# Editing a nanobody against an Agrilus odorant-binding protein

The target, an odorant-binding protein from an Agrilus beetle: MKILLFLLSCAFISNRIEASPMNEAQLANAAKLIRNVCQPKLKISDKLIENMHKGDFPENEKVMCYLECVLRMGQLMKNGKFDEKSALSQIPTLPPERQQPTRDSIKKCAEKGQNDDKCLAAFETAKCIYFDNPENYFLP

The starting binder, a 113-residue nanobody: DVQLQASGGGSVQAGGSLRLSCVASQNIDDFNFMGWYRQVPGSQRERVALIARYFINYAGSVEGRFTISRDNAKNSIYLQMNNLKPEDSAVYYCRAGSILSYWGQGTQVTVSS

Structure prediction before any mutation:
């Protein structure tokens, strides 16, 4: 119990509190943790998630609400809408080469995330981010 | 270990055509995307074209002249380069992306005026 709590605390401190950027492996691990929470919660298939990484964003309720869970776990949602200020404040935690491209995509896409339906808000934001810069898309 | 083998470079006159090929050591449908990048000495590597299962994107400078395509049976992507200009001269690199990115060796393209 104490050893597990200590390891979780160190991981969260590294990812949430300290300003030091993650490397690519740390970013991939953080994404995997978020997927491990959100995928079973929404019962979304591996194929639907994998197809988003290949450019297929269907208006499927599981897809949209999965993306809401993902963005919420990343502290990118506030009051059911995409929160640009929170998203921009987290940019320094990304690997250095991702920081400016991600900032650019957030600024371009934040207005898409203001729908009153939180799942649709998250979906429109994530889809905009993907098609703005597909090679930089790292959401789980 | 993923290996990418790029080929098809060469020298052509302005207005000519070349076709680049990139062969992957595994099923290319396992990648999230593949693409072509180019670099001139002293400059940063720039994206030319990306291809994913459901998405194709081109740099503005090559749109309408270049066509990216894939052949899953041959584990390959291609770049058909038409109406080549001297500013297209560069080393062209193949890339495949998933959790990690993999790069091929470059192939030189030289376009004479």
């Amino acid at each position: 119990m104490k050893i597990l709590l200590f390891l979780l605390s160190c991981a969260f401190i590294s990812n949430r509190i300290e300003a030091s950027p993650m490397n690519e492996a740390q970013l991939a691990n953080a994404a995997k943790l978020i997927r491990n929470v959100c995928q079973p919660k929404l019962k979304i298939s591996d194929k639907l998630i994998e197809n988003m990484h290949k450019g297929d964003f269907p208006e499927n309720e599981k897809v949209m609400c999965y993306l809401e869970c993902v963005l919420r776990m990343g502290q990118l949602m506030k009051n059911g809408k995409f929160d640009e200020k929170s998203a921009l404040s987290q940019i320094p935690t990304l690997p250095p080469e991702r920081q400016q491209p991600t900032r650019d995509s957030i600024k371009k896409c934040a207005e898409k995330g203001q729908n009153d339906d939180k799942c649709l808000a998250a979906f429109e934001t994530a889809k905009c981010i993907y098609f703005d810069n597909p090679e930089n898309y790292f959401l789980p | 270990d993923v290996q990418l083998q790029a080929s098809g470079g060469g020298s052509v006159q302005a207005g000519g055509s070349l076709r680049l090929s990139c062969v992957a050591s595994q099923n290319i449908d396992d990648f999230n995307f593949m693409g072509w990048y180019r670099q001139v000495p002293g400059s940063q590597r720039e994206r030319v074209a990306l291809i994913a299962r459901y998405f194709i994107n081109y740099a503005g400078s090559v749109e309408g002249r270049f066509t990216i395509s894939r052949d899953n049976a041959k584990n390959s992507i291609y770049l058909q380069m038409n109406n080549l200009k001297p500013e297209d001269s560069a080393v062209y690199y193949c890339r495949a992306g998933s959790i990690l990115s993999y790069w091929g060796q470059g192939t030189q393209v030289t376009v004479s005026s």

The site joins two stretches of the target, each running from helix into loop. One holds K47, N51 and H53 through D56, and the other runs from Y130 to E135. Numbering is sequential along each chain and follows no antibody scheme.

The binder's CDR2 loop spans both stretches, with A52, R53 and Y54 on the first and L50 and F55 on the second. From CDR1, D29 and N32 meet target K54 and H53, respectively. Binder F33, Y37, R47 and R95 gather around target E135.

All structures here, and all verdicts on whether binding rises, falls or holds, are computed rather than measured. Each mutant is compared with the template, the best design so far.

## L50→V + F55→N

Does L50→V + F55→N favor or disfavor binding? It is predicted to disfavor binding strongly.

In the template, binder L50 rests against target E135, and binder F55 against target F131 and P134. The mutant cannot be placed reliably on the target. Both edits remove nonpolar surface from CDR2, a plausible cause, though their effects cannot be separated.

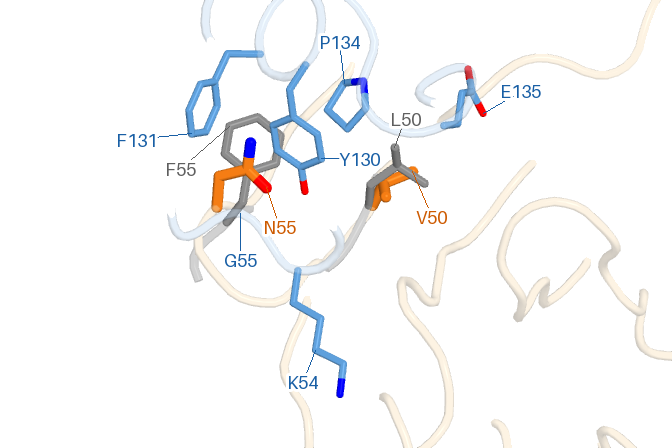
L50→V + F55→N overlaid on the template's pose near target F131, P134 and E135, with old side chains gray, new ones orange and target residues blue. In every panel, a dashed line is a polar contact in that particular model; the text follows the consensus of the predictions, so the two can differ.

## R95→N

Does the R95→N mutant retain less affinity than the template? Yes, its predicted affinity is far lower.

R95, in the binder's CDR3, forms a salt bridge with target E135. Asparagine is shorter and neutral, so it cannot supply that charge pairing, which may be why no dependable binding arrangement emerges.

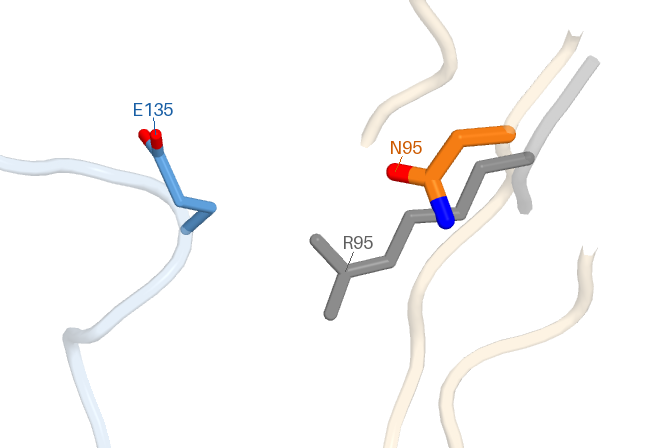
R95→N beside target E135.

## N32→Y + R95→N

Should N32→Y + R95→N be a priority to make? No, computed binding falls sharply.

Binder N32, which lies against target H53, becomes a bulky aromatic, while the arginine that pairs with target E135 is again removed. The mutant's placement is uncertain. R95→N already does badly alone, so we learn only that tyrosine does not rescue it.

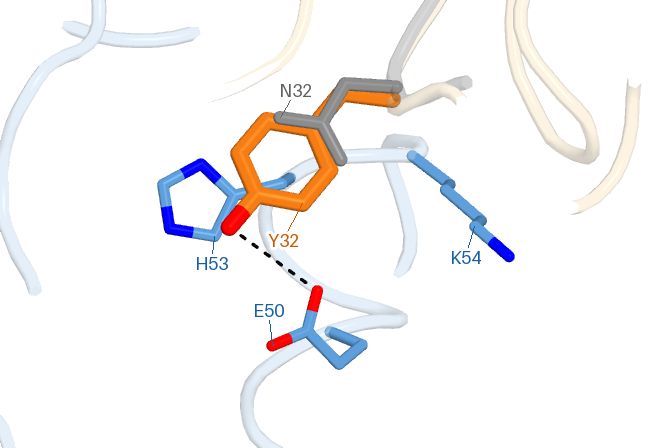
N32→Y with target E50, H53 and K54.

## N57→M

Does N57→M help or hinder binding? It is predicted to help.

N57, in the binder's CDR2, has no lasting contact with the target, whereas methionine settles against target P134. Its flexible, nonpolar side chain suits the proline ring and probably extends the hydrophobic part of the interface. M57 joins the template.

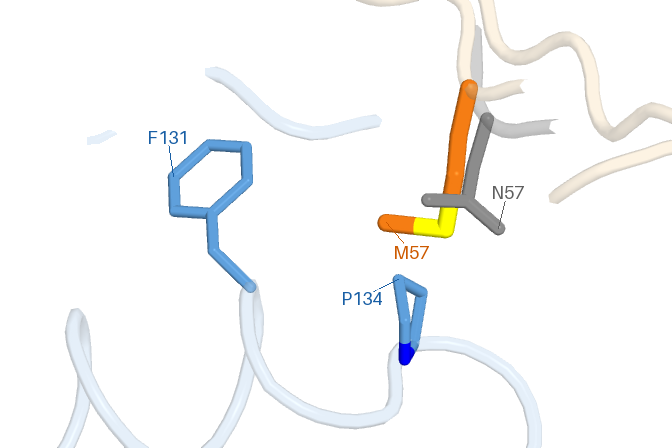
N57→M next to target F131 and P134.

## L50→W + Y54→E

Does L50→W + Y54→E leave less affinity than the template has? Yes, much less is expected.

Binder L50 now sits against target P134. Binder Y54 lies across target N51, K54, G55 and D56, with a hydrogen bond between its backbone and that of K54. The mutant finds no convincing fit. Tryptophan may crowd the interface, and glutamate may be repelled by target D56, but neither is tested alone.

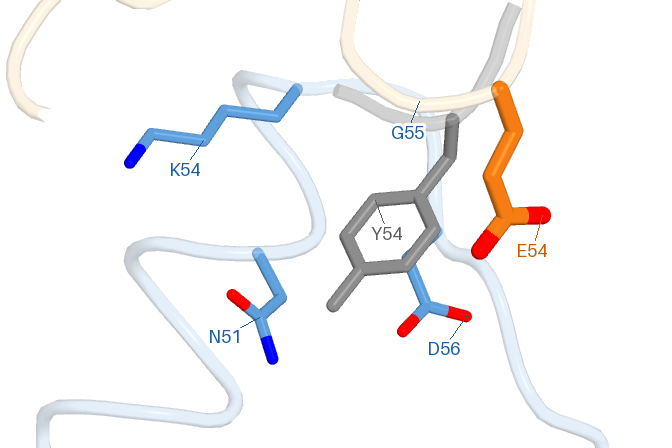
Y54→E among target N51, K54, G55 and D56.

## A52→S

Is A52→S worth prioritizing? Yes, predicted binding rises.

Binder A52 simply leans on target K54. Serine adds a hydroxyl that hydrogen-bonds to that lysine's backbone, a likely source of the gain at little cost in size.

Neighbors adjust too. Binder Y54 gains a hydrogen bond to target N51 while losing its backbone bond to target K54 and its contact with G55. Binder R53 leaves target K54, and binder F33 and Y37 pick up packing with target P134 and E135, respectively. S52 is carried forward.

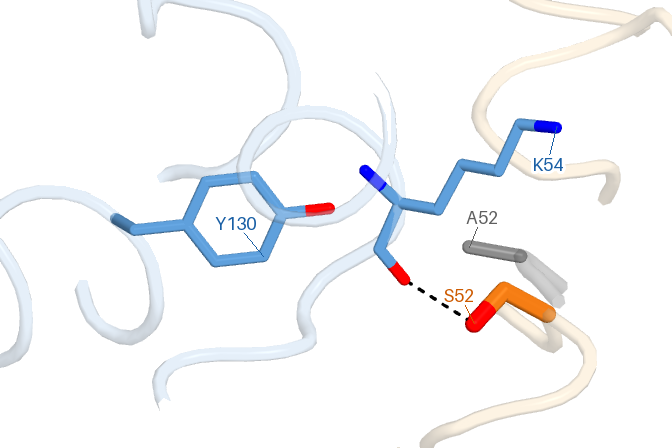
A52→S with target K54 and Y130.

## F33→W + Y54→F

Is F33→W + Y54→F favorable or unfavorable for binding? The prediction is favorable.

Binder F33 touches target P134 and E135, while the larger W33 keeps only E135. Binder F54 gives up tyrosine's hydrogen bond to target N51 but still covers N51, K54 and D56, suggesting that the ring matters more than the hydroxyl.

Elsewhere, binder R95 stops packing against target E135, and binder R53 comes near target K47, another positive charge. These contacts do not readily explain the gain, and neither edit can take sole credit. Both enter the template.

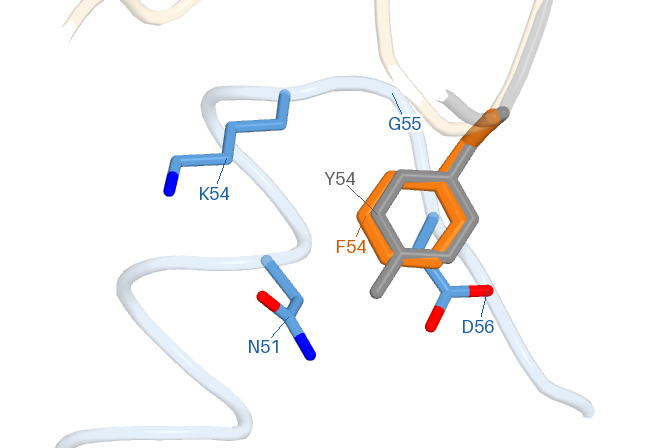
Y54→F against target N51, K54, G55 and D56.

## L50→G

Does the L50→G mutant hold less affinity than the template? Yes, it is modelled to hold less.

Glycine has no side chain to replace leucine's contact with target P134, and binder F55 loses its contact with that proline as well. Leucine seems both to cover the proline and to support a neighbor doing the same.

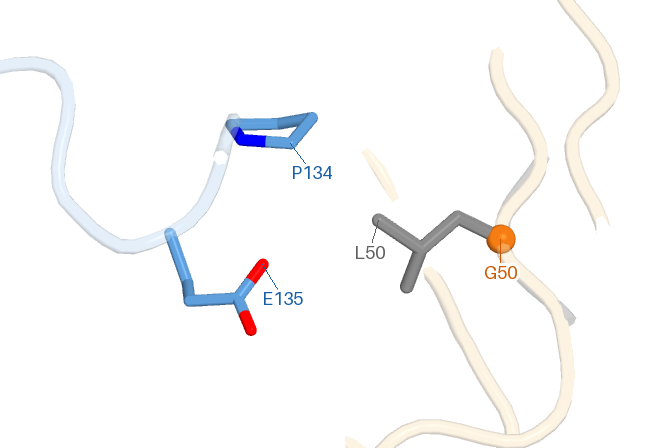
L50→G near target P134 and E135.

## F54→Q

Should F54→Q move up the list of binders to make? No, expected binding drops steeply.

Glutamine still reaches target K54 and D56, but trades N51 for G55. Binder Y37 also loses its packing against target E135, and binder R53 moves away from target K47. A flexible polar chain appears to be a poor substitute for a broad, flat ring, even among polar target residues.

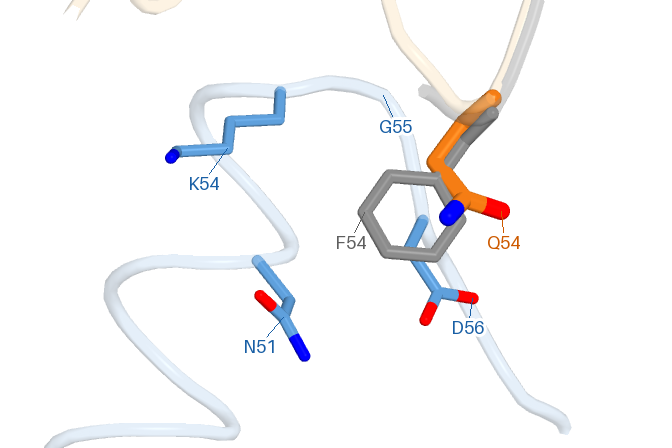
F54→Q with target N51, K54, G55 and D56.

## F55→S

Does F55→S favor binding or work against it? It is predicted to work heavily against it.

Binder F55 now bridges both halves of the site, touching target K54 and G55 on one side and Y130, F131 and P134 on the other. Serine only grazes the first four and misses P134. New contacts, including a hydrogen bond from binder R47 to target N133, apparently cannot make up for the missing ring.

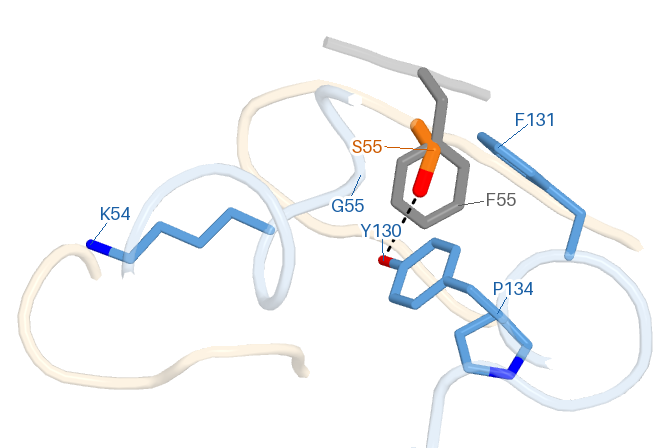
F55→S amid target K54, G55, Y130, F131 and P134.

## L50→S + S52→G

Is affinity lower with L50→S + S52→G than with the template? Yes, computed affinity is much lower.

Binder S50 hydrogen-bonds to target E135 in place of leucine's packing against P134. Binder G52 loses the hydrogen bond to the backbone of target K54 and hardly reaches that residue. The new polar contact seems not to repay the two interactions surrendered, though each edit's share is unknown.

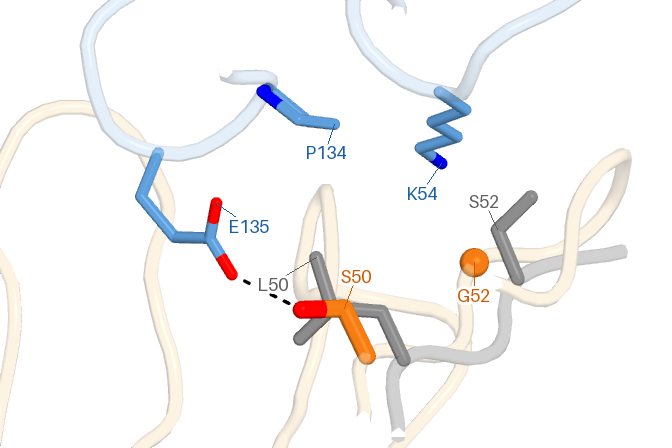
L50→S + S52→G beside target K54, P134 and E135.

## F31→E

Does F31→E deserve priority? No, predicted binding falls a long way.

F31, in the binder's CDR1, only brushes target K54, yet the glutamate mutant has no trustworthy placement. So faint a contact does not explain the loss. The phenylalanine might help shape its own loop, or the new charge might be poorly accommodated.

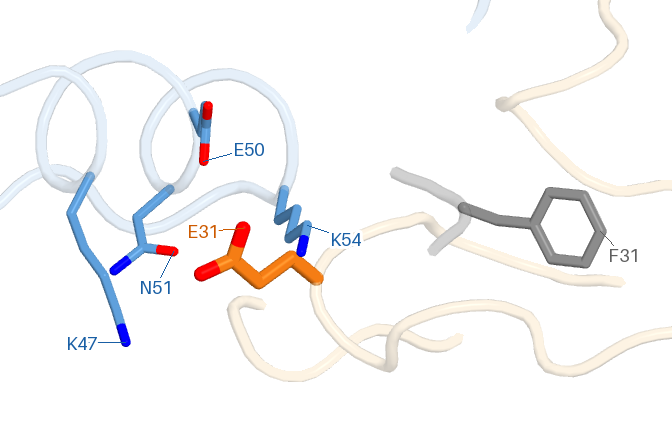
F31→E overlaid on the template's pose near target K47, E50, N51 and K54.

## F55→P

Does F55→P strengthen or weaken binding? It is expected to weaken it greatly.

Proline keeps contact with target Y130 and F131 but not with K54, G55 or P134. The binder's loop also rearranges: S52 loses its hydrogen bond, F54 leaves target N51, and R53 forms hydrogen bonds to target N51 and K54 while bringing its charge near that lysine's. Proline's smaller surface and constrained backbone could both contribute.

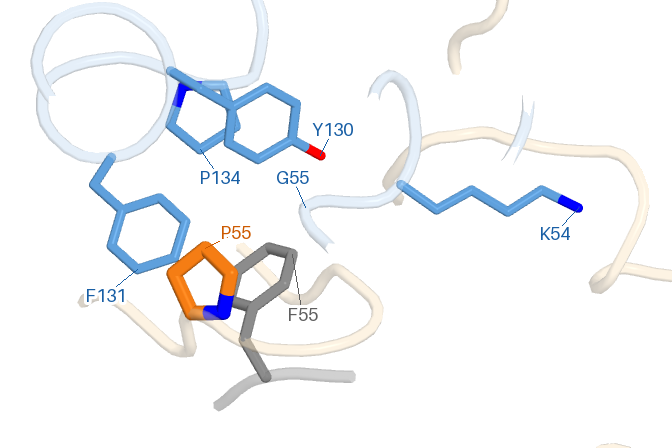
F55→P with target K54, G55, Y130, F131 and P134.

## N32→D + M57→E

Does N32→D + M57→E retain less affinity than the template? Yes, far less, by prediction.

Binder D32 lies against target H53 just as asparagine does. Binder E57, however, only skims target F131 and P134, where methionine packs against the proline. A charged group is a plausible mismatch for that nonpolar patch, but the added charge at binder position 32 may also matter.

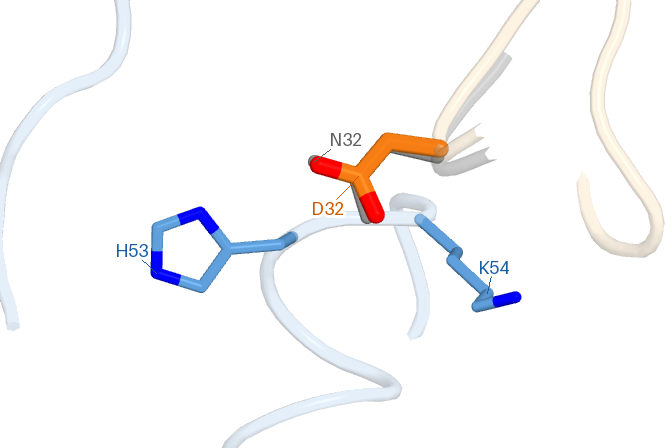
N32→D beside target H53 and K54.

## F54→N

Should F54→N be among the first binders made? No, modelled binding declines sharply.

Asparagine hydrogen-bonds to the backbone of target K54 and touches G55 and D56, but loses N51. Binder Y37 again stops packing against target E135. As with glutamine, an amide seems unable to replace the ring, even with a hydrogen bond added.

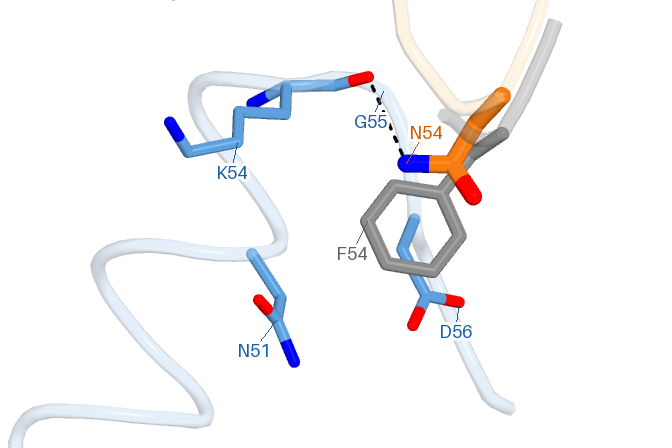
F54→N among target N51, K54, G55 and D56.

## N32→T + F54→N

Does N32→T + F54→N favor or disfavor binding? The prediction is strongly unfavorable.

Threonine puts a branched side chain where binder N32 meets target H53, and the ring covering target N51, K54 and D56 is removed again. No reliable complex emerges. F54→N is costly alone, so threonine's own effect remains unclear.

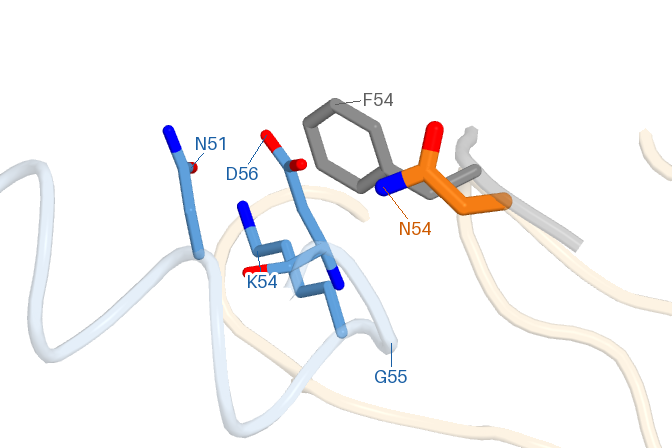
The F54→N edit of this pair, with target N51, K54, G55 and D56.

## F54→T + F55→L

Does F54→T + F55→L give up affinity relative to the template? Yes, the predicted loss is large.

Together, the binder's two phenylalanines cover target residues on both stretches, from N51 to P134. With both replaced, the mutant cannot be positioned with confidence. Leucine keeps position 55 hydrophobic, but that is not enough alongside threonine, and leucine alone is untested.

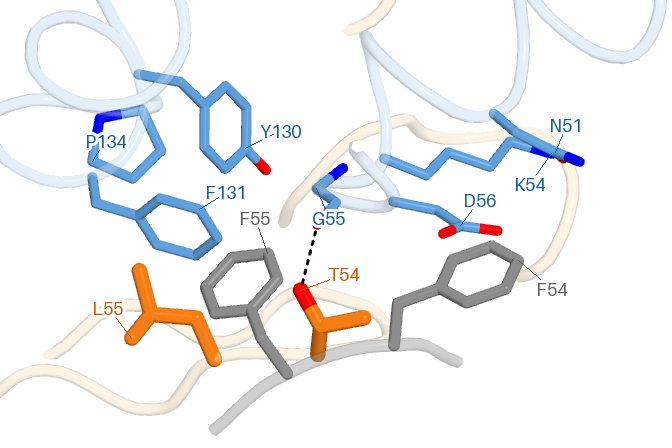
F54→T + F55→L facing target N51, K54, G55, D56, Y130, F131 and P134.

## W33→K

Is W33→K one to prioritize? No, binding is predicted to fall substantially.

Binder W33 lies against target E135. Lysine touches both P134 and E135 but forms no salt bridge with the glutamate. Meanwhile, binder R95 regains its salt bridge to E135, and binder M57 reaches target F131. These added contacts do not account for the drop. Losing aromatic bulk, or partly burying a charge near the binder's arginines, may be responsible.

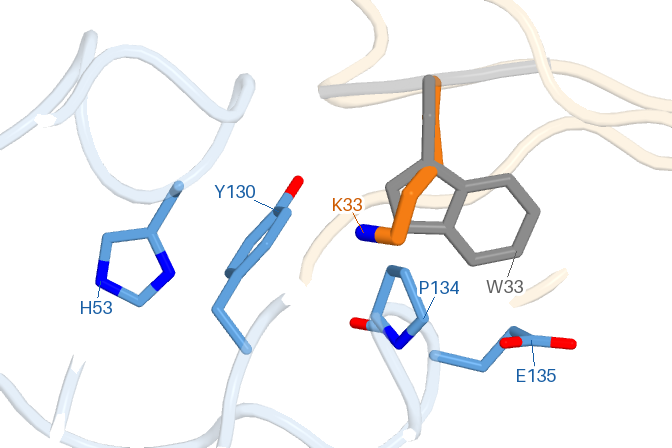
W33→K with target H53, Y130, P134 and E135.

## F33→W + A52→S + Y54→F + N57→M

The best design overall carries these four edits. It is predicted to bind far better than the starting nanobody, and its interface is modelled with confidence.

Its sequence: DVQLQASGGGSVQAGGSLRLSCVASQNIDDFNWMGWYRQVPGSQRERVALISRFFIMYAGSVEGRFTISRDNAKNSIYLQMNNLKPEDSAVYYCRAGSILSYWGQGTQVTVSS

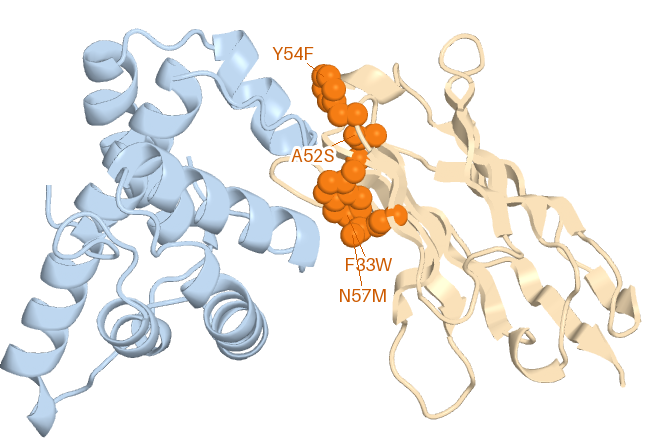
The whole final complex, with the target pale blue, the binder pale orange and the side chains of binder W33, S52, F54 and M57 as orange spheres.

## What this target wants from a binder

The predictions favor an interface built around two aromatic rings in CDR2. Binder F54 covers target N51, K54 and D56, while binder F55 links the two halves of the site. Around them, the preference is for nonpolar side chains at binder positions 50 and 57, against target P134, and a small hydrogen-bonding serine at 52, facing the backbone of target K54.

At target E135, the favored arrangement is an aromatic at binder position 33, a hydrogen bond from binder Y37 and a salt bridge from binder R47, though the last two are never edited. Binder F31 and R95 also look worth keeping: neither is a main contact in the final interface, yet the replacement tried for each carries a large predicted cost.

The predictions argue against shrinking binder L50, putting proline at position 55, or exchanging the interface's aromatics for polar or charged side chains. Although this site offers many polar partners, no new hydrogen bond or salt bridge in these mutants makes up for a lost aromatic ring.